# Designing an antibody Fv against a DUF5808 domain-containing protein

The surface covered here belongs to a DUF5808 domain-containing protein from an Acidimicrobiia bacterium. It combines loops and helices, with charged side chains set among small and hydrophobic ones.

Target, possibly a single domain of the protein: MRTTARTDKKSRSGNWKPLKILALGLVIAAVIKELRLPQEERTWHGALGGFVPYDFRMPTMDKVKHTFWDPEGSIIVDRVFGVGWTINLGAVVAKVRSLAG

Starting Fv: VH: DVQLQESGPSLVKPSQTLSLTCSVTGDLIELYAWSWIRKFPGNRLEYMGYVNVVGKAKYNPSLKSRISITRDTSKNQYYLDLNSVTTEDTATYYCANRNGDYWGQGTLVTVSA VL: DIVLTQSPATLSVTPGNSVSLSCRASQSIDENLHWYQQKSHESPRLLIKYASLLESGIPSRFRGRGRGTRFRLSINSVETEDFGMYFCQQIKDLIYTFGGGTKLEIK

Backbone model:
Amino acid sequence: MRTTARTDKKSRSGNWKPLKILALGLVIAAVIKELRLPQEERTWHGALGGFVPYDFRMPTMDKVKHTFWDPEGSIIVDRVFGVGWTINLGAVVAKVRSLAG
Amino acid sequence: DVQLQESGPSLVKPSQTLSLTCSVTGDLIELYAWSWIRKFPGNRLEYMGYVNVVGKAKYNPSLKSRISITRDTSKNQYYLDLNSVTTEDTATYYCANRNGDYWGQGTLVTVSA
Amino acid sequence: DIVLTQSPATLSVTPGNSVSLSCRASQSIDENLHWYQQKSHESPRLLIKYASLLESGIPSRFRGRGRGTRFRLSINSVETEDFGMYFCQQIKDLIYTFGGGTKLEIK
């Protein structure tokens, strides 16, 4: 019947493996950074190399809302939980609607 | 890294319009929401308003229709216009992102005859 | 409008001692409160987001707590660089109003 399933699988696997390894490595680096601190100084948030944010604290609902659905907020925001950045979909939808007009 | 710089006159006469520019470097202004905040003598902060990612602004009701916040994405700048100023508008004016992570250094604007 | 009332207006402390600053909201804002520090001739610096989440690079001697209408910022073992103004800010409404501030000064 079709070779599409094999092609799709190879394309996805080949493109995403280095990114997944990098993401896991950053998580491990952030955990190791925190574990190297004395227990009373561990905050479980910060930045790797002063640049890549990380936050392993329990998020509040208000932080989640402001991160993922805030039409009045910024598009690029720090991840609620984990390492790196994410997209505020509420702001993206607002932007797209304004362009579609 | 994102940097903000306020610019504009340091002295404005009563009844005139105070106009300030915030120049943003290090990122595109259309990806973020941007605020104007001022600090009065006596160390009181007032959130004046913001412009969102679609270029629509919202304002503190205390400023009524005297305030306008706009942006120019081609210059990577956003602006504050405050009409009909009085000596009570003397303050240090800050631009900042809406999240509060990045601030300009502030510019003192004195309203005096 | 949401009004934030900070107390005390001025707090004198000897370095090494601990302090607690209060911020009270006129209506519930859940955890939608930020804390800023502003030293003389500097721009405000974000200390704490969402009542309790310490910002990167802020010393762990700063701690925020609270929910609803009552919020506190604690500083354990105050250091000389901690003196200055402290402001709470609500982010519940679209216009992010500030409290009146607390001045932390050397005793």

All structures and binding changes are computed predictions rather than measurements. Numbering is sequential along each chain, not by an antibody scheme. Binder residues are marked VH or VL, and all others belong to the target. Each step mutates the running best, initially the starting Fv.

## Step 1: VL E31N and VL N32Q

With VL E31N and VL N32Q, predicted binding comes out much weaker than for the running best, and no reliable complex emerges. In CDR-L1, VL Glu31 rests against Thr60, and both original residues hydrogen-bond to Asp62, VL Glu31 through a backbone contact. Glutamine's extra methylene may misplace the amide at VL position 32, though either mutation could be responsible.

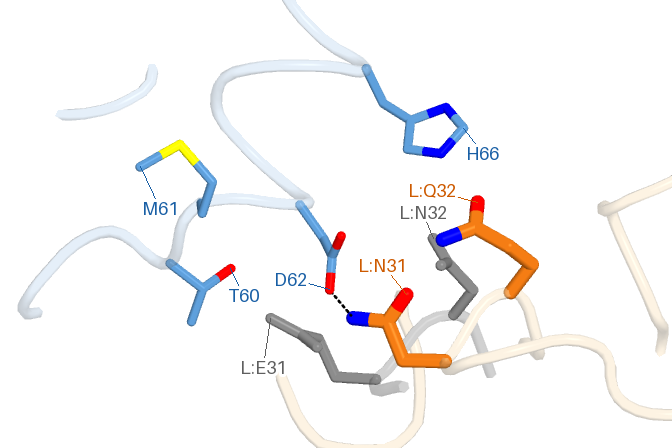
VL E31N and VL N32Q near Thr60, Met61, Asp62 and His66, with old side chains gray, new ones orange and target residues blue. Throughout, dashed lines are the polar contacts of just the one model drawn; the text counts only contacts that most of the models share.

## Step 2: VH Y32N and VL S52Y

The binder is altered by VH Y32N and VL S52Y, and its predicted grip tightens. In CDR-H1, tyrosine's packing against Ser74 and Ile76 gives way to an asparagine that touches and hydrogen-bonds to Ser74. In CDR-L2, VL Tyr52 reaches Thr60, where serine had no lasting contact. These gains apparently outweigh losing the bond from VH Ala33 to Ser74 and the packing of VH Val53 against Ala91. Both mutations are carried forward.

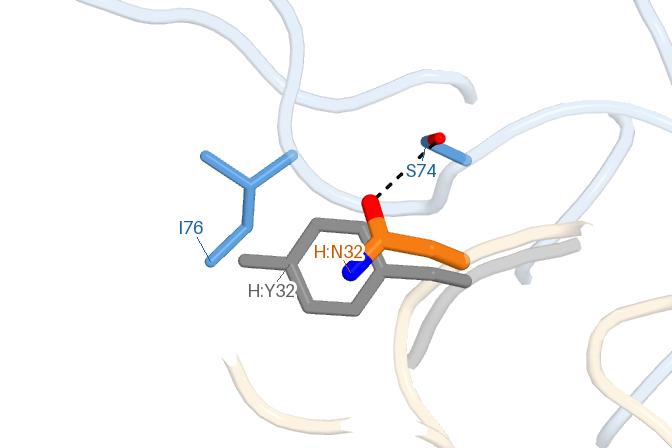
VH Y32N beside Ser74 and Ile76.

## Step 3: VH R98L and VL N32Y

As long as VH R98L and VL N32Y are included, the binder is expected to fall far short of the running best. VH Arg98, in CDR-H3, hydrogen-bonds to the Glu72 backbone, which a leucine side chain cannot do. Tyrosine, meanwhile, puts a bulky ring where a small amide meets Asp62. Either could explain why no convincing complex is modelled.

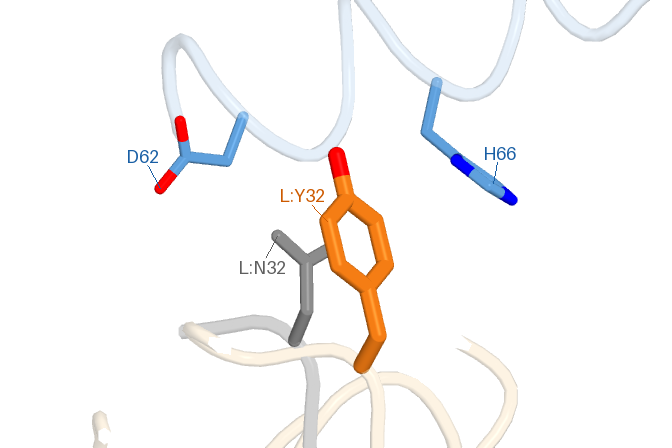
VL N32Y near Asp62 and His66.

## Step 4: VH Y50W and VL D30Y

With VH Y50W and VL D30Y, computed binding is much weaker, and the binder's placement becomes uncertain. VH Tyr50, in CDR-H2, lies against Glu72 and hydrogen-bonds to it; tryptophan is larger and holds its donor elsewhere. VL D30Y removes a negative charge near Asp62 but also adds bulk, so crowding at either site is plausible.

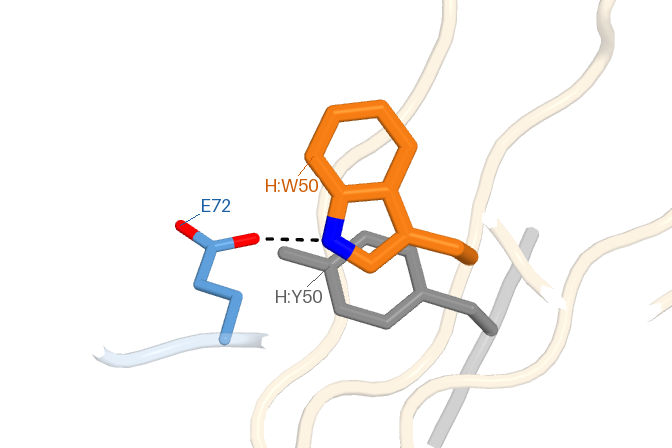
VH Y50W beside Glu72.

## Step 5: VL E55L and VL I91P

VL E55L and VL I91P greatly loosen the predicted grip, leaving no dependable binding mode. VL Glu55 only grazes His45, while VL Ile91, in CDR-L3, sits against His66. Proline restricts the backbone and lacks an amide hydrogen, so it may distort that loop, although the leucine could also contribute.

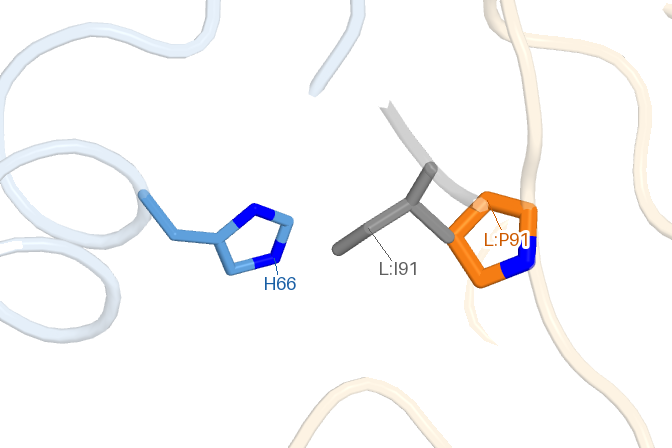
VL I91P beside His66.

## Step 6: VH A33V and VL Y50G

As long as VH A33V and VL Y50G are present, the binder is predicted to underperform the running best by a wide margin. Valine keeps alanine's contact with Gly73. Glycine, however, gives up the tyrosine's packing against Asp62, Lys63 and His66, and VL Glu31 and VL Asn32 lose their hydrogen bonds to Asp62. The ring probably both covers this helix and supports neighbouring CDR-L1.

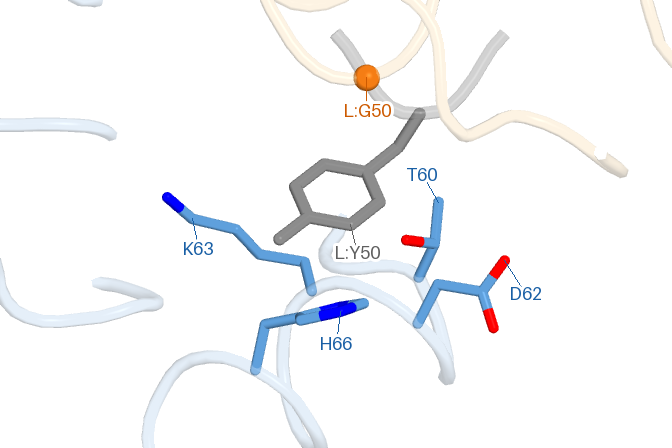
VL Y50G near Thr60, Asp62, Lys63 and His66.

## Step 7: VH N32Y, VL N32D and VL L53V

With VH N32Y, VL N32D and VL L53V, predicted binding comes out far weaker, with no trustworthy structure. The first restores the starting tyrosine in place of Ser74's hydrogen-bond partner. The second swaps a donor to Asp62 for a negative charge, and the third shortens a side chain lying against Arg57 and Lys63. Since the starting Fv accommodates that tyrosine, the VL mutations are the likelier causes.

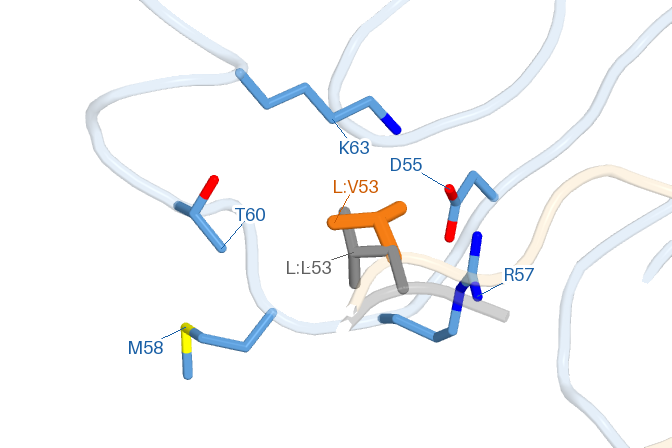
VL L53V near Asp55, Arg57, Met58, Thr60 and Lys63.

## Step 8: VL E31Q and VL Y96T

The binder is altered by VL E31Q and VL Y96T, and its modelled grip loosens. Glutamine preserves the Thr60 packing and the backbone hydrogen bond with Asp62 while removing a like charge. Threonine loses only a faint touch on His66. These contacts do not explain the decline; VL Tyr96 may help shape the binding site from within.

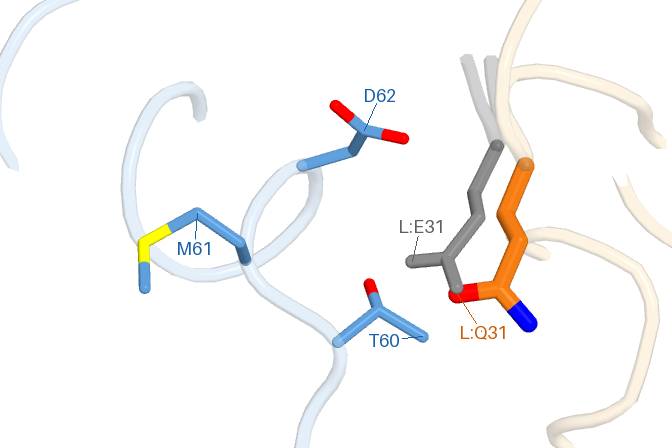
VL E31Q near Thr60, Met61 and Asp62.

## Step 9: VH N32G and VL Y96S

As long as VH N32G and VL Y96S are included, the binder is expected to trail the running best. Glycine merely brushes Ser74, forfeiting asparagine's hydrogen bond and packing, and serine no longer reaches His66. The lost bond is a plausible cause, but this is also another decline accompanying a smaller residue at VL position 96.

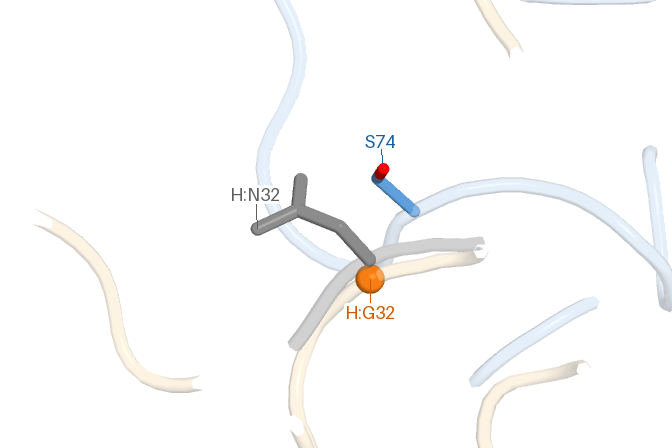
VH N32G beside Ser74.

## Step 10: VH Y50R and VL E31G

With VH Y50R and VL E31G, computed binding is weaker than for the running best. Arginine forms a salt bridge with Glu72, and further bridges join VH Arg98 to Asp70 and VL Arg67 to Asp62. Yet VH Asn52 loses its hydrogen bond to Glu72, and CDR-H1 loses backbone bonds with Ile75 and Lys95. Glycine keeps the Asp62 backbone bond but not the Thr60 packing. The added charge pairing seems not to repay these losses.

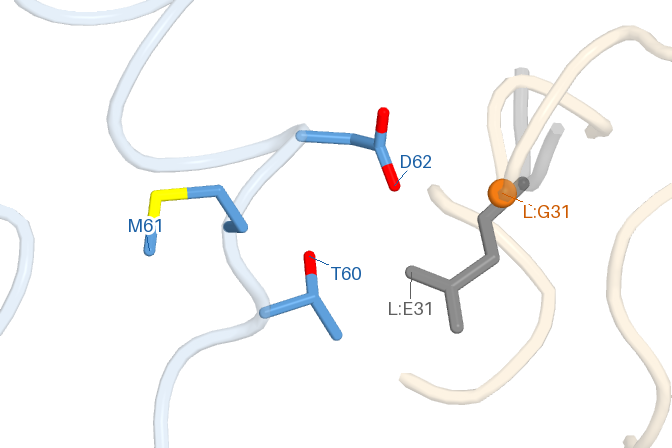
VL E31G near Thr60, Met61 and Asp62.

## Step 11: VH R98G and VL S56A

VH R98G and VL S56A sharply loosen the predicted grip, and no credible complex results. Both remove hydrogen-bonding side chains: the arginine reaches the Glu72 backbone, and the serine, in CDR-L2, reaches His45. Replacing VH Arg98 also accompanies the collapse in step 3, which casts suspicion on it without isolating it.

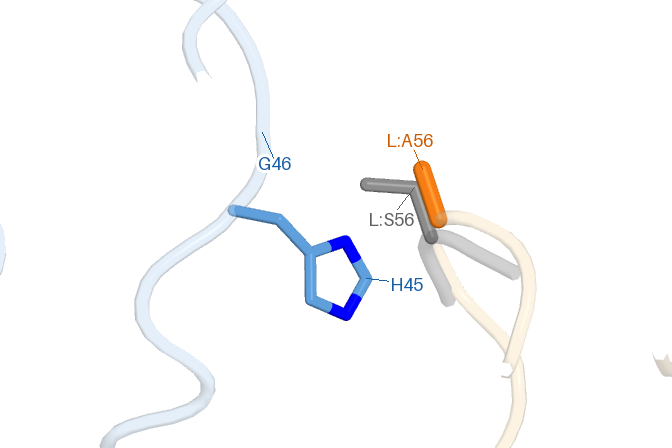
VL S56A near His45 and Gly46, with the variant laid onto the earlier design's pose.

## Step 12: VH N52K and VL Y96N

As long as VH N52K and VL Y96N are present, predicted binding falls far below the running best, with no well-defined orientation. VH Asn52 nestles against Glu72 and hydrogen-bonds to it. Lysine offers a complementary charge but may be too long for this site, particularly with VH Lys58 already paired to Glu72. Losing the VL Tyr96 ring beside His66 may add to the cost.

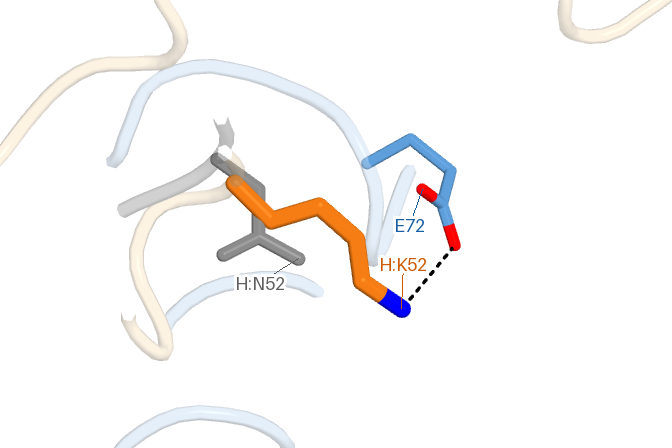
VH N52K beside Glu72.

## Step 13: VL L54I and VL S56D

With VL L54I and VL S56D, predicted binding comes out stronger, and both mutations are carried forward. Isoleucine keeps leucine's backbone hydrogen bonds with His45 and Arg57. Aspartate trades serine's bond to His45 for packing against Gly46, so that bond appears dispensable. The contacts give no clear reason for the gain, though branched isoleucine might steady CDR-L2.

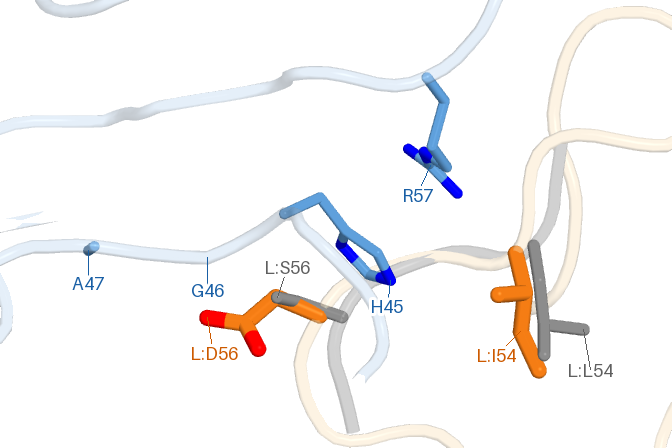
VL L54I and VL S56D near His45, Gly46, Ala47 and Arg57.

## Step 14: VH V54W and VL N32H

The binder is altered by VH V54W and VL N32H, and its computed grip loosens drastically, leaving the complex unresolved. VH Val54 fits against Ala94, Lys95 and Ser98 on a helix face that may have no room for tryptophan. Histidine can donate a hydrogen bond, but its ring may not meet Asp62 as asparagine does.

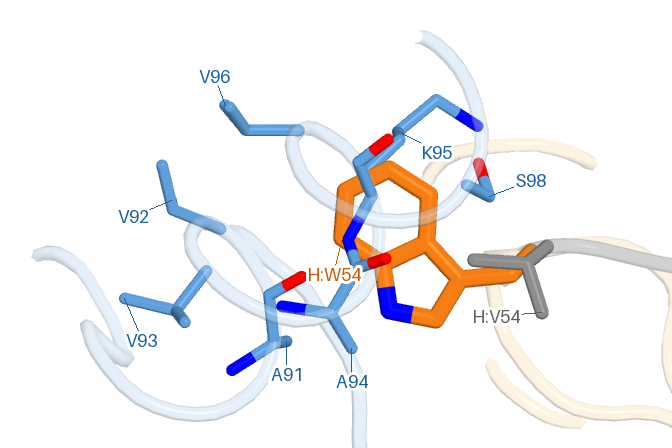
VH V54W near Ala91, Ala94, Lys95 and Ser98, with the variant laid onto the earlier design's pose.

## Step 15: VH Y50H, VL D30G and VL D93G

As long as VH Y50H, VL D30G and VL D93G are included, the binder is predicted to outbind the running best, and all three are kept. Compact histidine retains the hydrogen bond to Glu72, although tyrosine's packing there is lost, as is that of VH Asn32 against Ser74. VL D30G removes a negative charge beside Asp62, while VL position 93 has no stable contact before or after. Reduced repulsion is a reasonable explanation, but no mutation is tested alone.

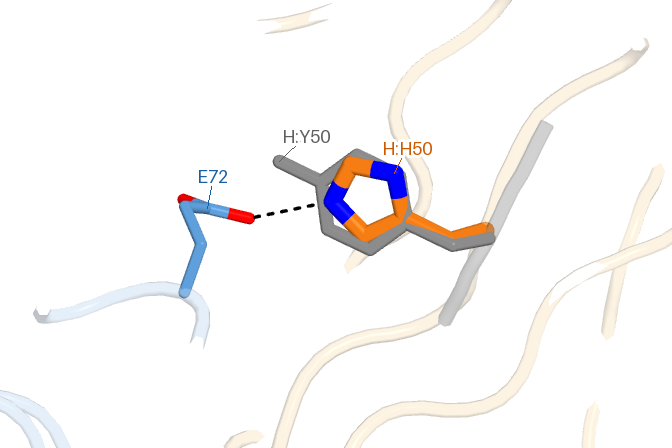
VH Y50H beside Glu72.

## Step 16: VH V53L and VL I91L

With VH V53L and VL I91L, modelled binding comes out much weaker. VH Leu53 keeps valine's Ile75 contact and backbone bond with Lys95 and adds packing against Ala91 and Lys95; VH Asn32 also settles back against Ser74. VL position 91 skims His66 either way. However, VH Leu31 loses its packing against Ile75, and VH Arg98 its bond to the Glu72 backbone. The longer side chain at VH position 53 may displace these neighbouring loops.

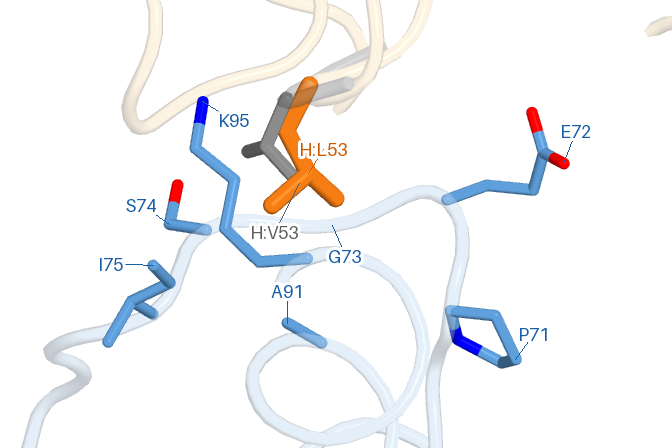
VH V53L near Glu72, Ser74, Ile75, Ala91 and Lys95.

## The resulting design

The best design overall comes from step 15. It carries VH Y32N and Y50H with VL D30G, S52Y, L54I, S56D and D93G, and is predicted to bind far better than the starting Fv, through a confidently modelled interface.

Final Fv: VH: DVQLQESGPSLVKPSQTLSLTCSVTGDLIELNAWSWIRKFPGNRLEYMGHVNVVGKAKYNPSLKSRISITRDTSKNQYYLDLNSVTTEDTATYYCANRNGDYWGQGTLVTVSA VL: DIVLTQSPATLSVTPGNSVSLSCRASQSIGENLHWYQQKSHESPRLLIKYAYLIEDGIPSRFRGRGRGTRFRLSINSVETEDFGMYFCQQIKGLIYTFGGGTKLEIK

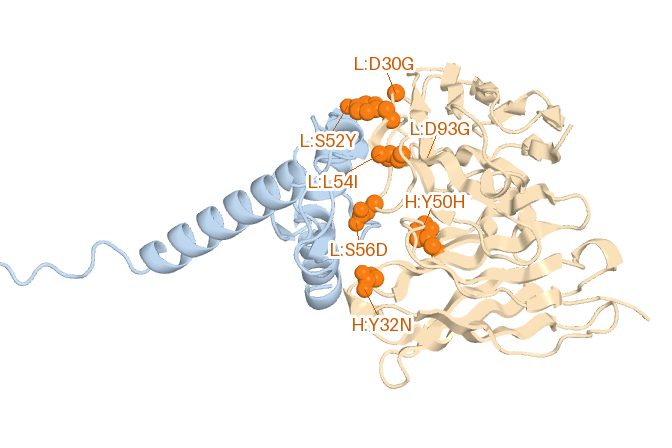
The final complex, with the target pale blue, the binder pale orange and side chains that differ from the start shown as orange spheres.

## What this target wants from a binder

Because mutations come in groups, these preferences are inferences. Around Glu72, the predictions favor compact hydrogen-bond partners at VH His50 and VH Asn52, a salt bridge from VH Lys58, and VH Arg98 reaching the backbone. Ser74 suits the small amide of VH Asn32, while Ile75 and the Lys95 helix suit the modest hydrophobic side chains of VH Leu31, VH Val53 and VH Val54.

Around Asp62, they favor VL Asn32, whose every replacement accompanies loss of a reliable complex, with uncharged glycine at VL position 30 and glutamate retained at 31. VL Tyr50 and VL Tyr52 supply rings against the Asp62 helix and Thr60, VL Leu53 covers Arg57 and Lys63, and VL Ile54 holds His45 and Arg57 through backbone bonds.

The predictions disfavor larger residues at VH positions 50 and 52 to 54, smaller ones at VL positions 50 and 96, and proline at VL position 91. Extra packing or salt bridges appear to be a poor trade when they displace existing hydrogen bonds.